Substitutions in a minibinder against 7,8-dihydroneopterin aldolase

The starting design was a 90-residue minibinder modelled with its first strand lying along a strand of 7,8-dihydroneopterin aldolase from a Chthoniobacterales bacterium. All structures and outcomes here were computed, not measured.

Target: MSHPAEIGDAIHIQDLELAGRVGVPDEERAKPQRLTLSITIWPSGGFRQLDDELGKTVNYAEVCREVKHFVSGRTDRLIETLAEEIAAELLRRFPIAQVRLELRKFVLPDAKHVAVRITRPPAKK

Starting design: NNYSSDRDAFNVLLLQPLEDGKVKVLVFFMRRKNGRWEVDEDEMVIDANDPDRREKILKMLEEIGGGYEKEVQAALDVIMEYLEEVRRAQ

Modelled complex:
């Protein structure tokens, strides 16, 4: 078994809309820009508490609210930094064994987006 | 009107591995209408090795997410990636 968390019980939130002040140039950080975030969570203890229903709507709704709040208070230069800090905040606030994030920024004319994809804690061999 | 007209939609997926390469997939298609969140949900058990898995999953997603083609495709991609991870772990 290469990664119990990666193939265990998972909650995935797709394309959460965010507004963030991020970028290396000061002018890029002066105004919020559109970001999207996809989040995969492997809960500590799995789905034991869901009992065949949308169990804790509050749990993933709380994750979405926390991320939006957290991002709104930041002015990081690099989306890599923002992604790292979001992952750390989620691991701190929620009973999460592992989280995977894909954070997307839409600033290049010749690409759909630039993305950072991280898993925390990192995968081990 | 800049307040009441914004429509938010996103997917929440619950993915639970079962025995023999099967995965229970719960999809909650979340839409905000008139200031309230509405949820359409469905579930299936899919065999990660089923040659028709993509078609079966897409059919379910289209039934609950009709009209939201990009969200349907995004959910399909996530589920297919998860199934591939399950296949690799076998």
């Amino acid at each position: 078994m290469s990664h119990p968390a990666e193939i265990g019980d998972a909650i995935h939130i797709q394309d959460l809309e965010l507004a963030g002040r991020v970028g290396v140039p000061d002018e890029e950080r002066a105004k919020p820009q559109r970001l999207t975030l996809s989040i995969t969570i492997w809960p500590s203890g799995g789905f034991r508490q869901l009992d065949d229903e949308l169990g804790k709507t509050v749990n993933y709704a709380e994750v979405c609210r926390e991320v939006k709040h957290f991002v709104s208070g930041r002015t990081d230069r690099l989306i890599e930094t923002l992604a790292e800090e979001i992952a750390a905040e989620l691991l701190r606030r929620f009973p999460i064994a592992q989280v995977r994030l894909e954070l997307r920024k839409f600033v290049l004319p010749d690409a759909k987006h630039v993305a950072v994809r991280i898993t925390r804690p990192p995968a081990k061999k | 009107n800049n307040y009441s007209s914004d429509r938010d939609a996103f997917n929440v997926l619950l993915l639970q591995p079962l025995e023999d390469g099967k995965v229970k997939v719960l999809v909650f298609f979340m839409r905000r209408k008139n200031g309230r969140w509405e949820v359409d949900e469905d579930e299936m058990v899919i065999d990660a090795n089923d040659p028709d898995r993509r078609e079966k999953i897409l059919k379910m997603l289209e039934e609950i997410g009709g009209g939201y083609e990009k969200e349907v495709q995004a959910a399909l991609d996530v589920i297919m990636e998860y199934l591939e991870e399950v296949r690799r772990a076998q």

Binder N11, L13 and L15 made backbone hydrogen bonds with target Q14, H12 and A10, respectively. Between them, binder V12 rested on target Y60, and binder L14 on target I11, F47 and L50. The binder's second helix ran alongside, placing V78 against target H12 and Y82 against target I7. All substitutions below are in the binder.

1. With L13->V and L14->G, predicted binding was far weaker than for the starting design. No reliable pose emerged. Glycine removed the side chain that had filled the hydrophobic patch at target I11, F47 and L50, and it favors strands poorly. That is a plausible cause, although position 13 changed too.

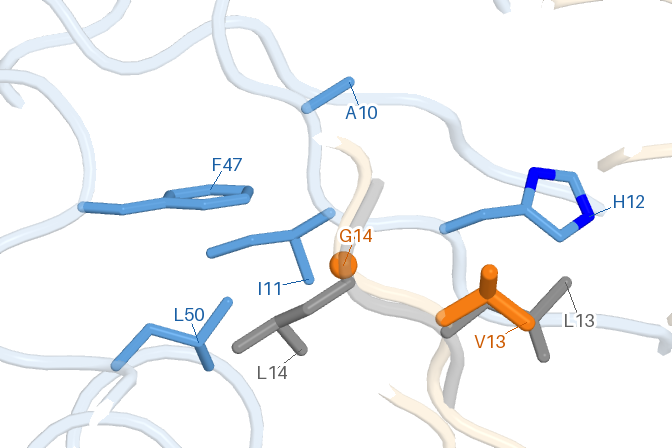
L14->G and L13->V near target I11, H12, F47 and L50, with old side chains gray, new ones orange and target residues blue. Here and below, any dashes link polar atoms that lie close in one sampled model; the text counts only contacts that most of the models share.

2. The mutant with E81->D and E85->S was superior by the score and became the best design so far. The shorter D81 lost the salt bridge to target R117, S85 only grazed target I7, and binder R7 gained a salt bridge to target E17. The R117 pairing was evidently dispensable, but neither substitution can be credited alone.

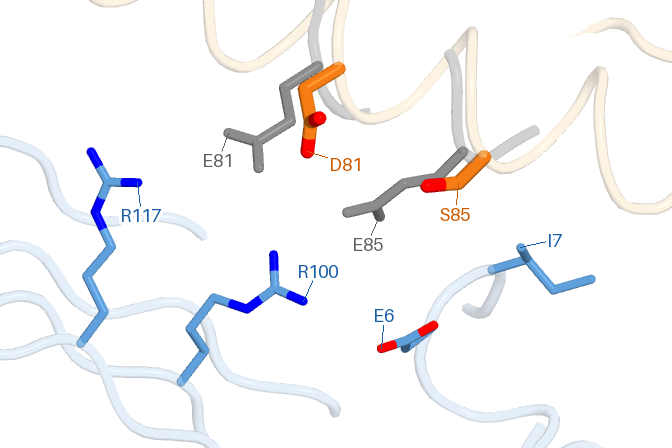
E81->D and E85->S with target E6, I7, R100 and R117.

3. L13->R, D81->Q and Y82->A made predicted binding far weaker. The complex could not be modelled with confidence. Y82 had packed on target I7 and hydrogen-bonded to the backbone of target I7 and G8. Alanine cannot replace that ring or its hydroxyl, and arginine beside target H12 may have added to the damage.

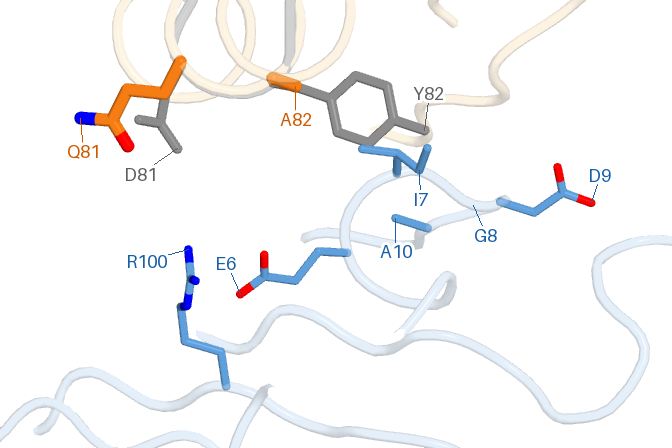
Y82->A and D81->Q overlaid on the earlier pose, near target I7, G8 and R100.

4. L14->R with V78->A was far inferior by the score. There was no dependable pose to inspect. Arginine would put a charge against nonpolar target I11 and F47, while alanine would offer target H12 less packing than valine had.

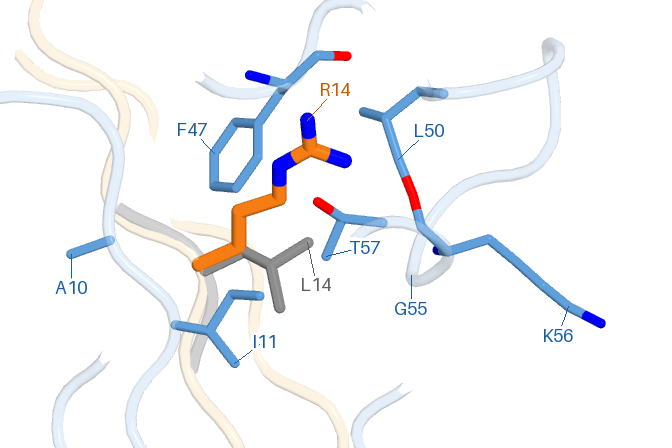
L14->R overlaid on the earlier pose, near target I11, F47 and L50.

5. Predicted binding was weaker for L15->F, R36->K and V78->E. The binder settled differently, with the F15 backbone bonded to target H69 instead of A10, and E78 paired with target K68 instead of packing on H12. Position 36 made no lasting contact either way. Charging a nonpolar contact at 78 may have disfavored the original pose.

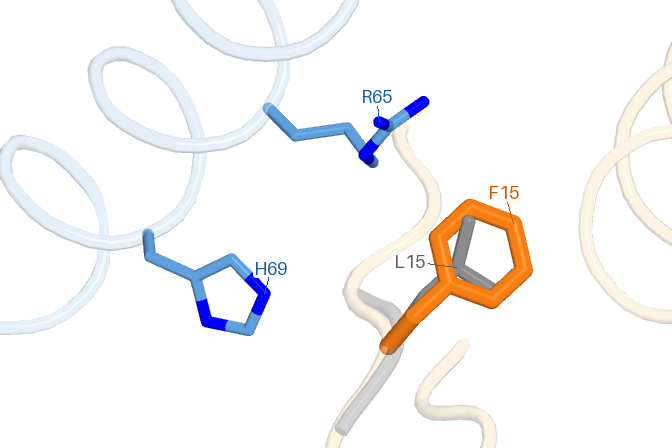
L15->F near target R65 and H69, with the old binder overlaid on the new pose.

6. Y3->E and V12->I left predicted binding about unchanged, and neither was kept. I12 retained target Y60 and also reached target I13, as suits a slightly larger beta-branched residue. Binder L14 and F28 gained contact with Y60 too. Perhaps offsetting this, position 3 left target R34 and binder R7 lost its salt bridge.

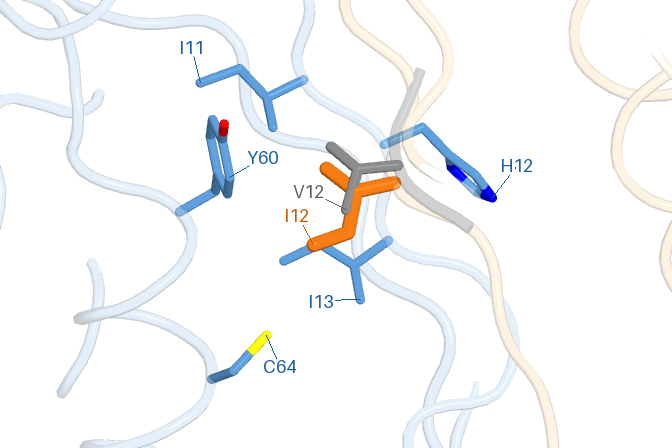
V12->I among target I11, I13, Y60 and C64.

7. The R7->N and S85->G mutant was level by the score and was not carried forward. Neutral N7 only brushed target E17, and position 85 stayed marginal at target I7. The R7 salt bridge therefore seemed to contribute little.

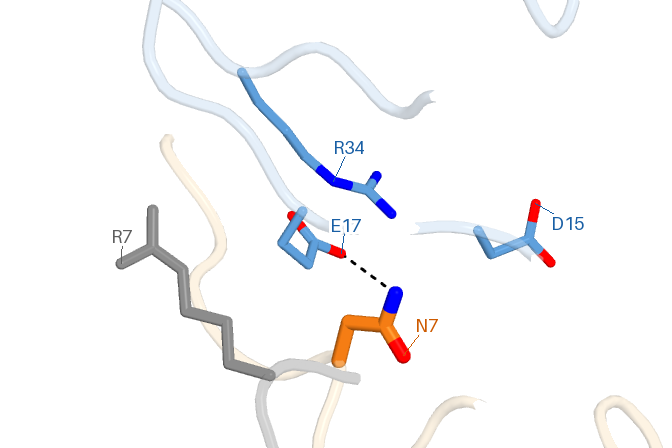
R7->N near target D15, E17 and R34.

8. D6->N, L13->V and Q16->A gave weaker predicted binding. V13 kept the backbone bond to target H12 but no longer packed against it, suggesting that valine was too short. A16 touched target F47 and L50, and position 6 remained out of steady contact.

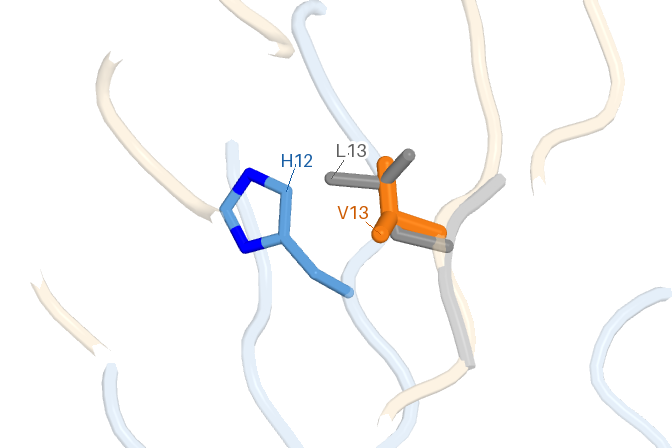
L13->V beside target H12.

9. For L13->H with Y82->W, predicted binding was far weaker. The binder found no convincing placement. Histidine replaced a flexible nonpolar contact on target H12 with a polar ring. Tryptophan is bulkier than tyrosine and lacks its hydroxyl, so it may have fitted poorly at target I7 and G8.

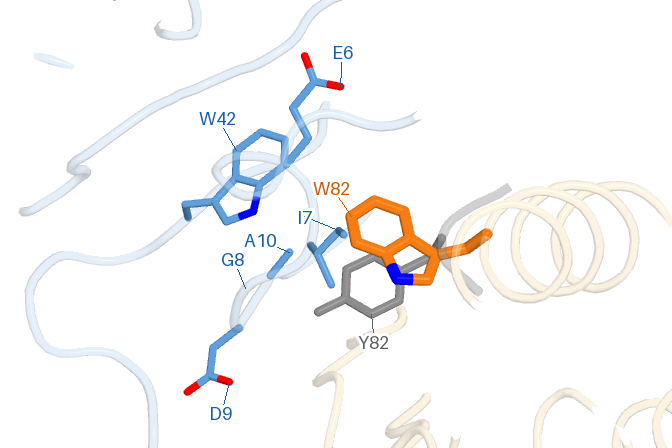
Y82->W near target I7, G8, D9 and W42.

10. F10->Y and L15->K produced a mutant far inferior by the score. Its pose was too uncertain to read. The substitutions added a hydroxyl to the ring that had packed on target I13 and a charge opposite target A10. Either could have made a nonpolar contact costlier to bury.

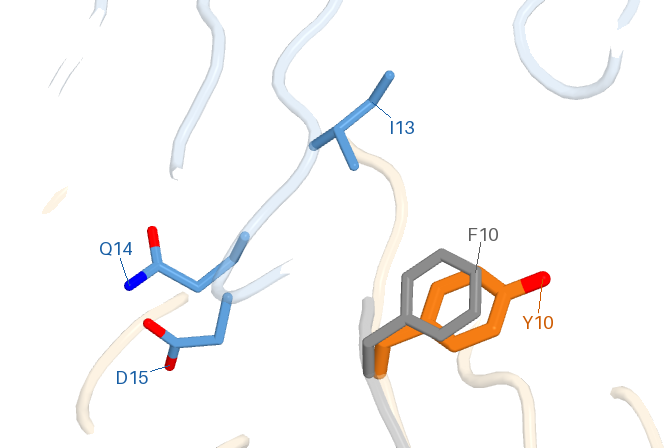
F10->Y overlaid on the earlier pose, near target I13, Q14 and D15.

11. Combining L13->K, F28->W and A89->M led to far weaker predicted binding. The binder moved: the K13 backbone bonded to target S44, W28 lay on target H3 and P121, and M89 traded target I7 for Q49. These contacts apparently could not replace the strand pairing at target H12.

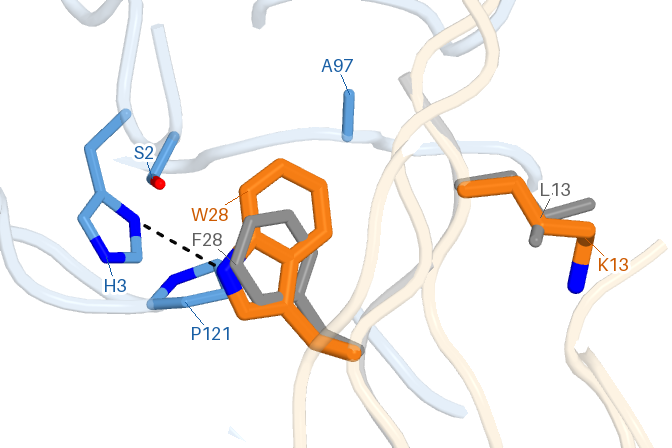
L13->K and F28->W near target H3 and P121, with the old binder overlaid on the new pose.

12. Y3->H with F28->I made no real difference to predicted binding, so the best design so far stood. I28 packed on target Y60, whereas F28 had no steady contact in that design, but H3 gave up target R34. The effects may have cancelled, or both been small.

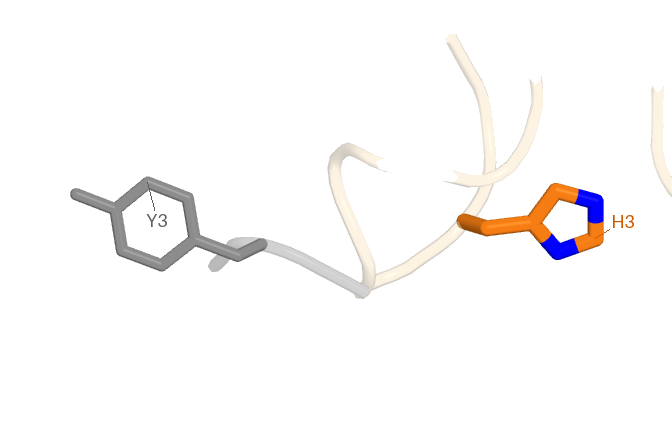
Y3->H, with the old binder overlaid on the new pose and no target residue close enough to draw.

13. The V12->M and R88->L mutant proved far inferior by the score. No trustworthy pose was obtained. R88 had no steady target contact, which casts suspicion on position 12. Methionine is longer than valine or isoleucine and unbranched, and may have suited the space at target Y60 less well.

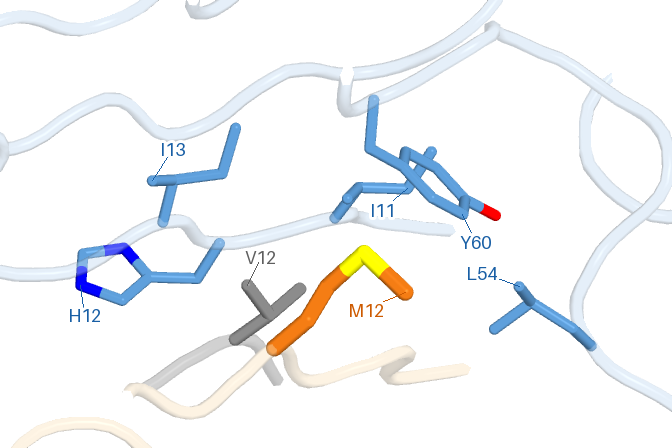
V12->M among target I11, I13, L54 and Y60.

14. Predicted binding was stronger with L14->F and L15->F, and this became the best design so far. F14 kept target I11 and F47 and extended to Y60, while F15 added packing on target A10 to its backbone bond. The larger rings probably covered the nonpolar surface more fully, even as binder R7 lost its salt bridge. L15->F had also appeared in mutant 5, so its companions likely mattered there.

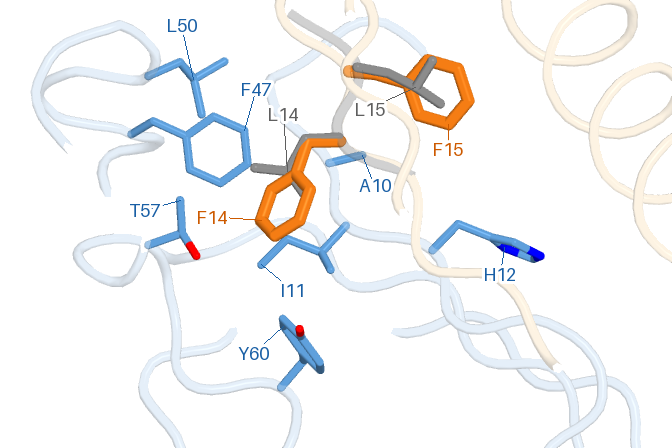
L14->F and L15->F with target A10, I11, F47 and Y60.

15. F15->D with L26->F was far inferior by the score. Modelling gave no credible pose. Aspartate favors strands poorly and would replace the packing on target A10 with a charge near target D9. The larger F26, at a position that had only skimmed target L50, might also have caused crowding.

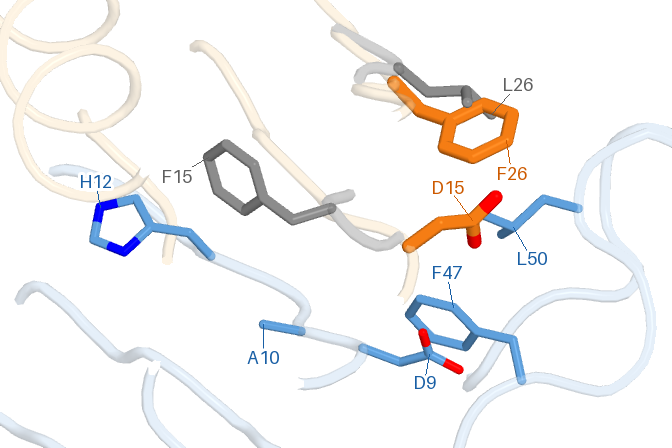
F15->D and L26->F overlaid on the earlier pose, near target D9, A10, F47 and L50.

16. N2->Q, L13->M and F28->L gave stronger predicted binding and were all carried forward. M13 preserved both the backbone bond and the packing at target H12. L28 reached target Y60, binder F14 gained target L54, and position 2 still had no lasting contact. A snugger hydrophobic cluster could explain the gain, though no substitution was tested alone.

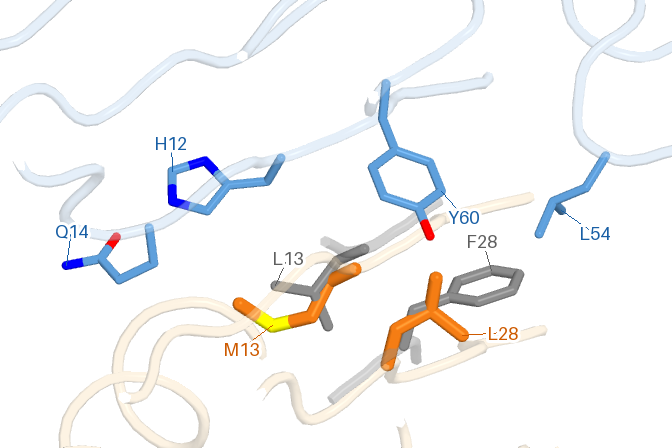
L13->M and F28->L with target H12, Q14, L54 and Y60.

17. With V12->D and F14->V, predicted binding was far weaker. No pose could be assigned with confidence. Aspartate would bury a charge against target I13 and Y60, and valine is probably too small to span target I11, F47, L54 and Y60 as phenylalanine had.

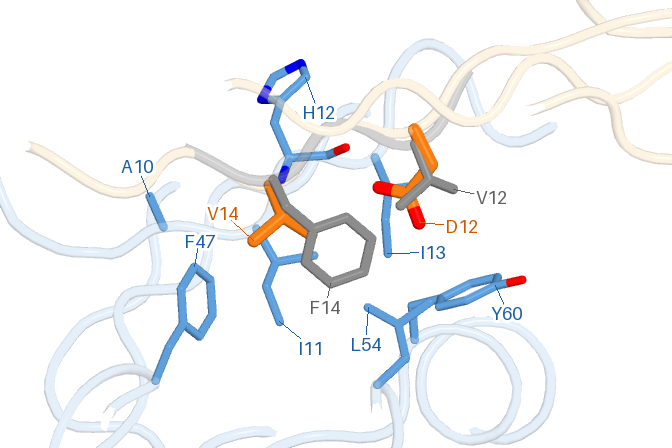
V12->D and F14->V overlaid on the earlier pose, near target I11, I13, F47, L54 and Y60.

Mutant 16 was the best overall, with a confidently modelled interface and far stronger predicted binding than the start. It carried N2->Q, L13->M, L14->F, L15->F, F28->L, E81->D and E85->S.

Final design: NQYSSDRDAFNVMFFQPLEDGKVKVLVLFMRRKNGRWEVDEDEMVIDANDPDRREKILKMLEEIGGGYEKEVQAALDVIMDYLESVRRAQ

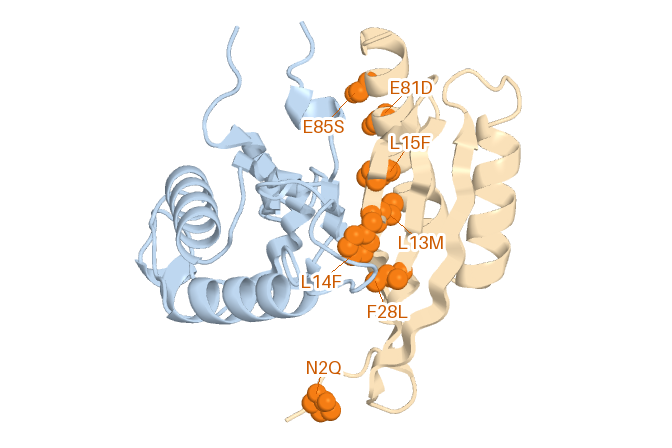
The final complex, with the target pale blue, the binder pale orange and side chains that differ from the start as orange spheres.

The predictions favor a binder that pairs its backbone with target A10, H12 and Q14 and covers the neighboring hydrophobic surface. On the binder, that means valine or isoleucine at 12 against target I13 and Y60, leucine or methionine at 13 against target H12, and phenylalanines at 14 and 15 on the target F47 patch and A10. Binder L26 and L28 extend the packing to target L54 and Y60, while binder V78 and Y82 hold the helix against target H12 and I7. Peripheral salt bridges appeared expendable. Since substitutions always came in groups, the cautions are inferences: avoid charges at binder positions 12 to 15 and 78, smaller side chains at 13 and 14, methionine at 12, and replacing Y82.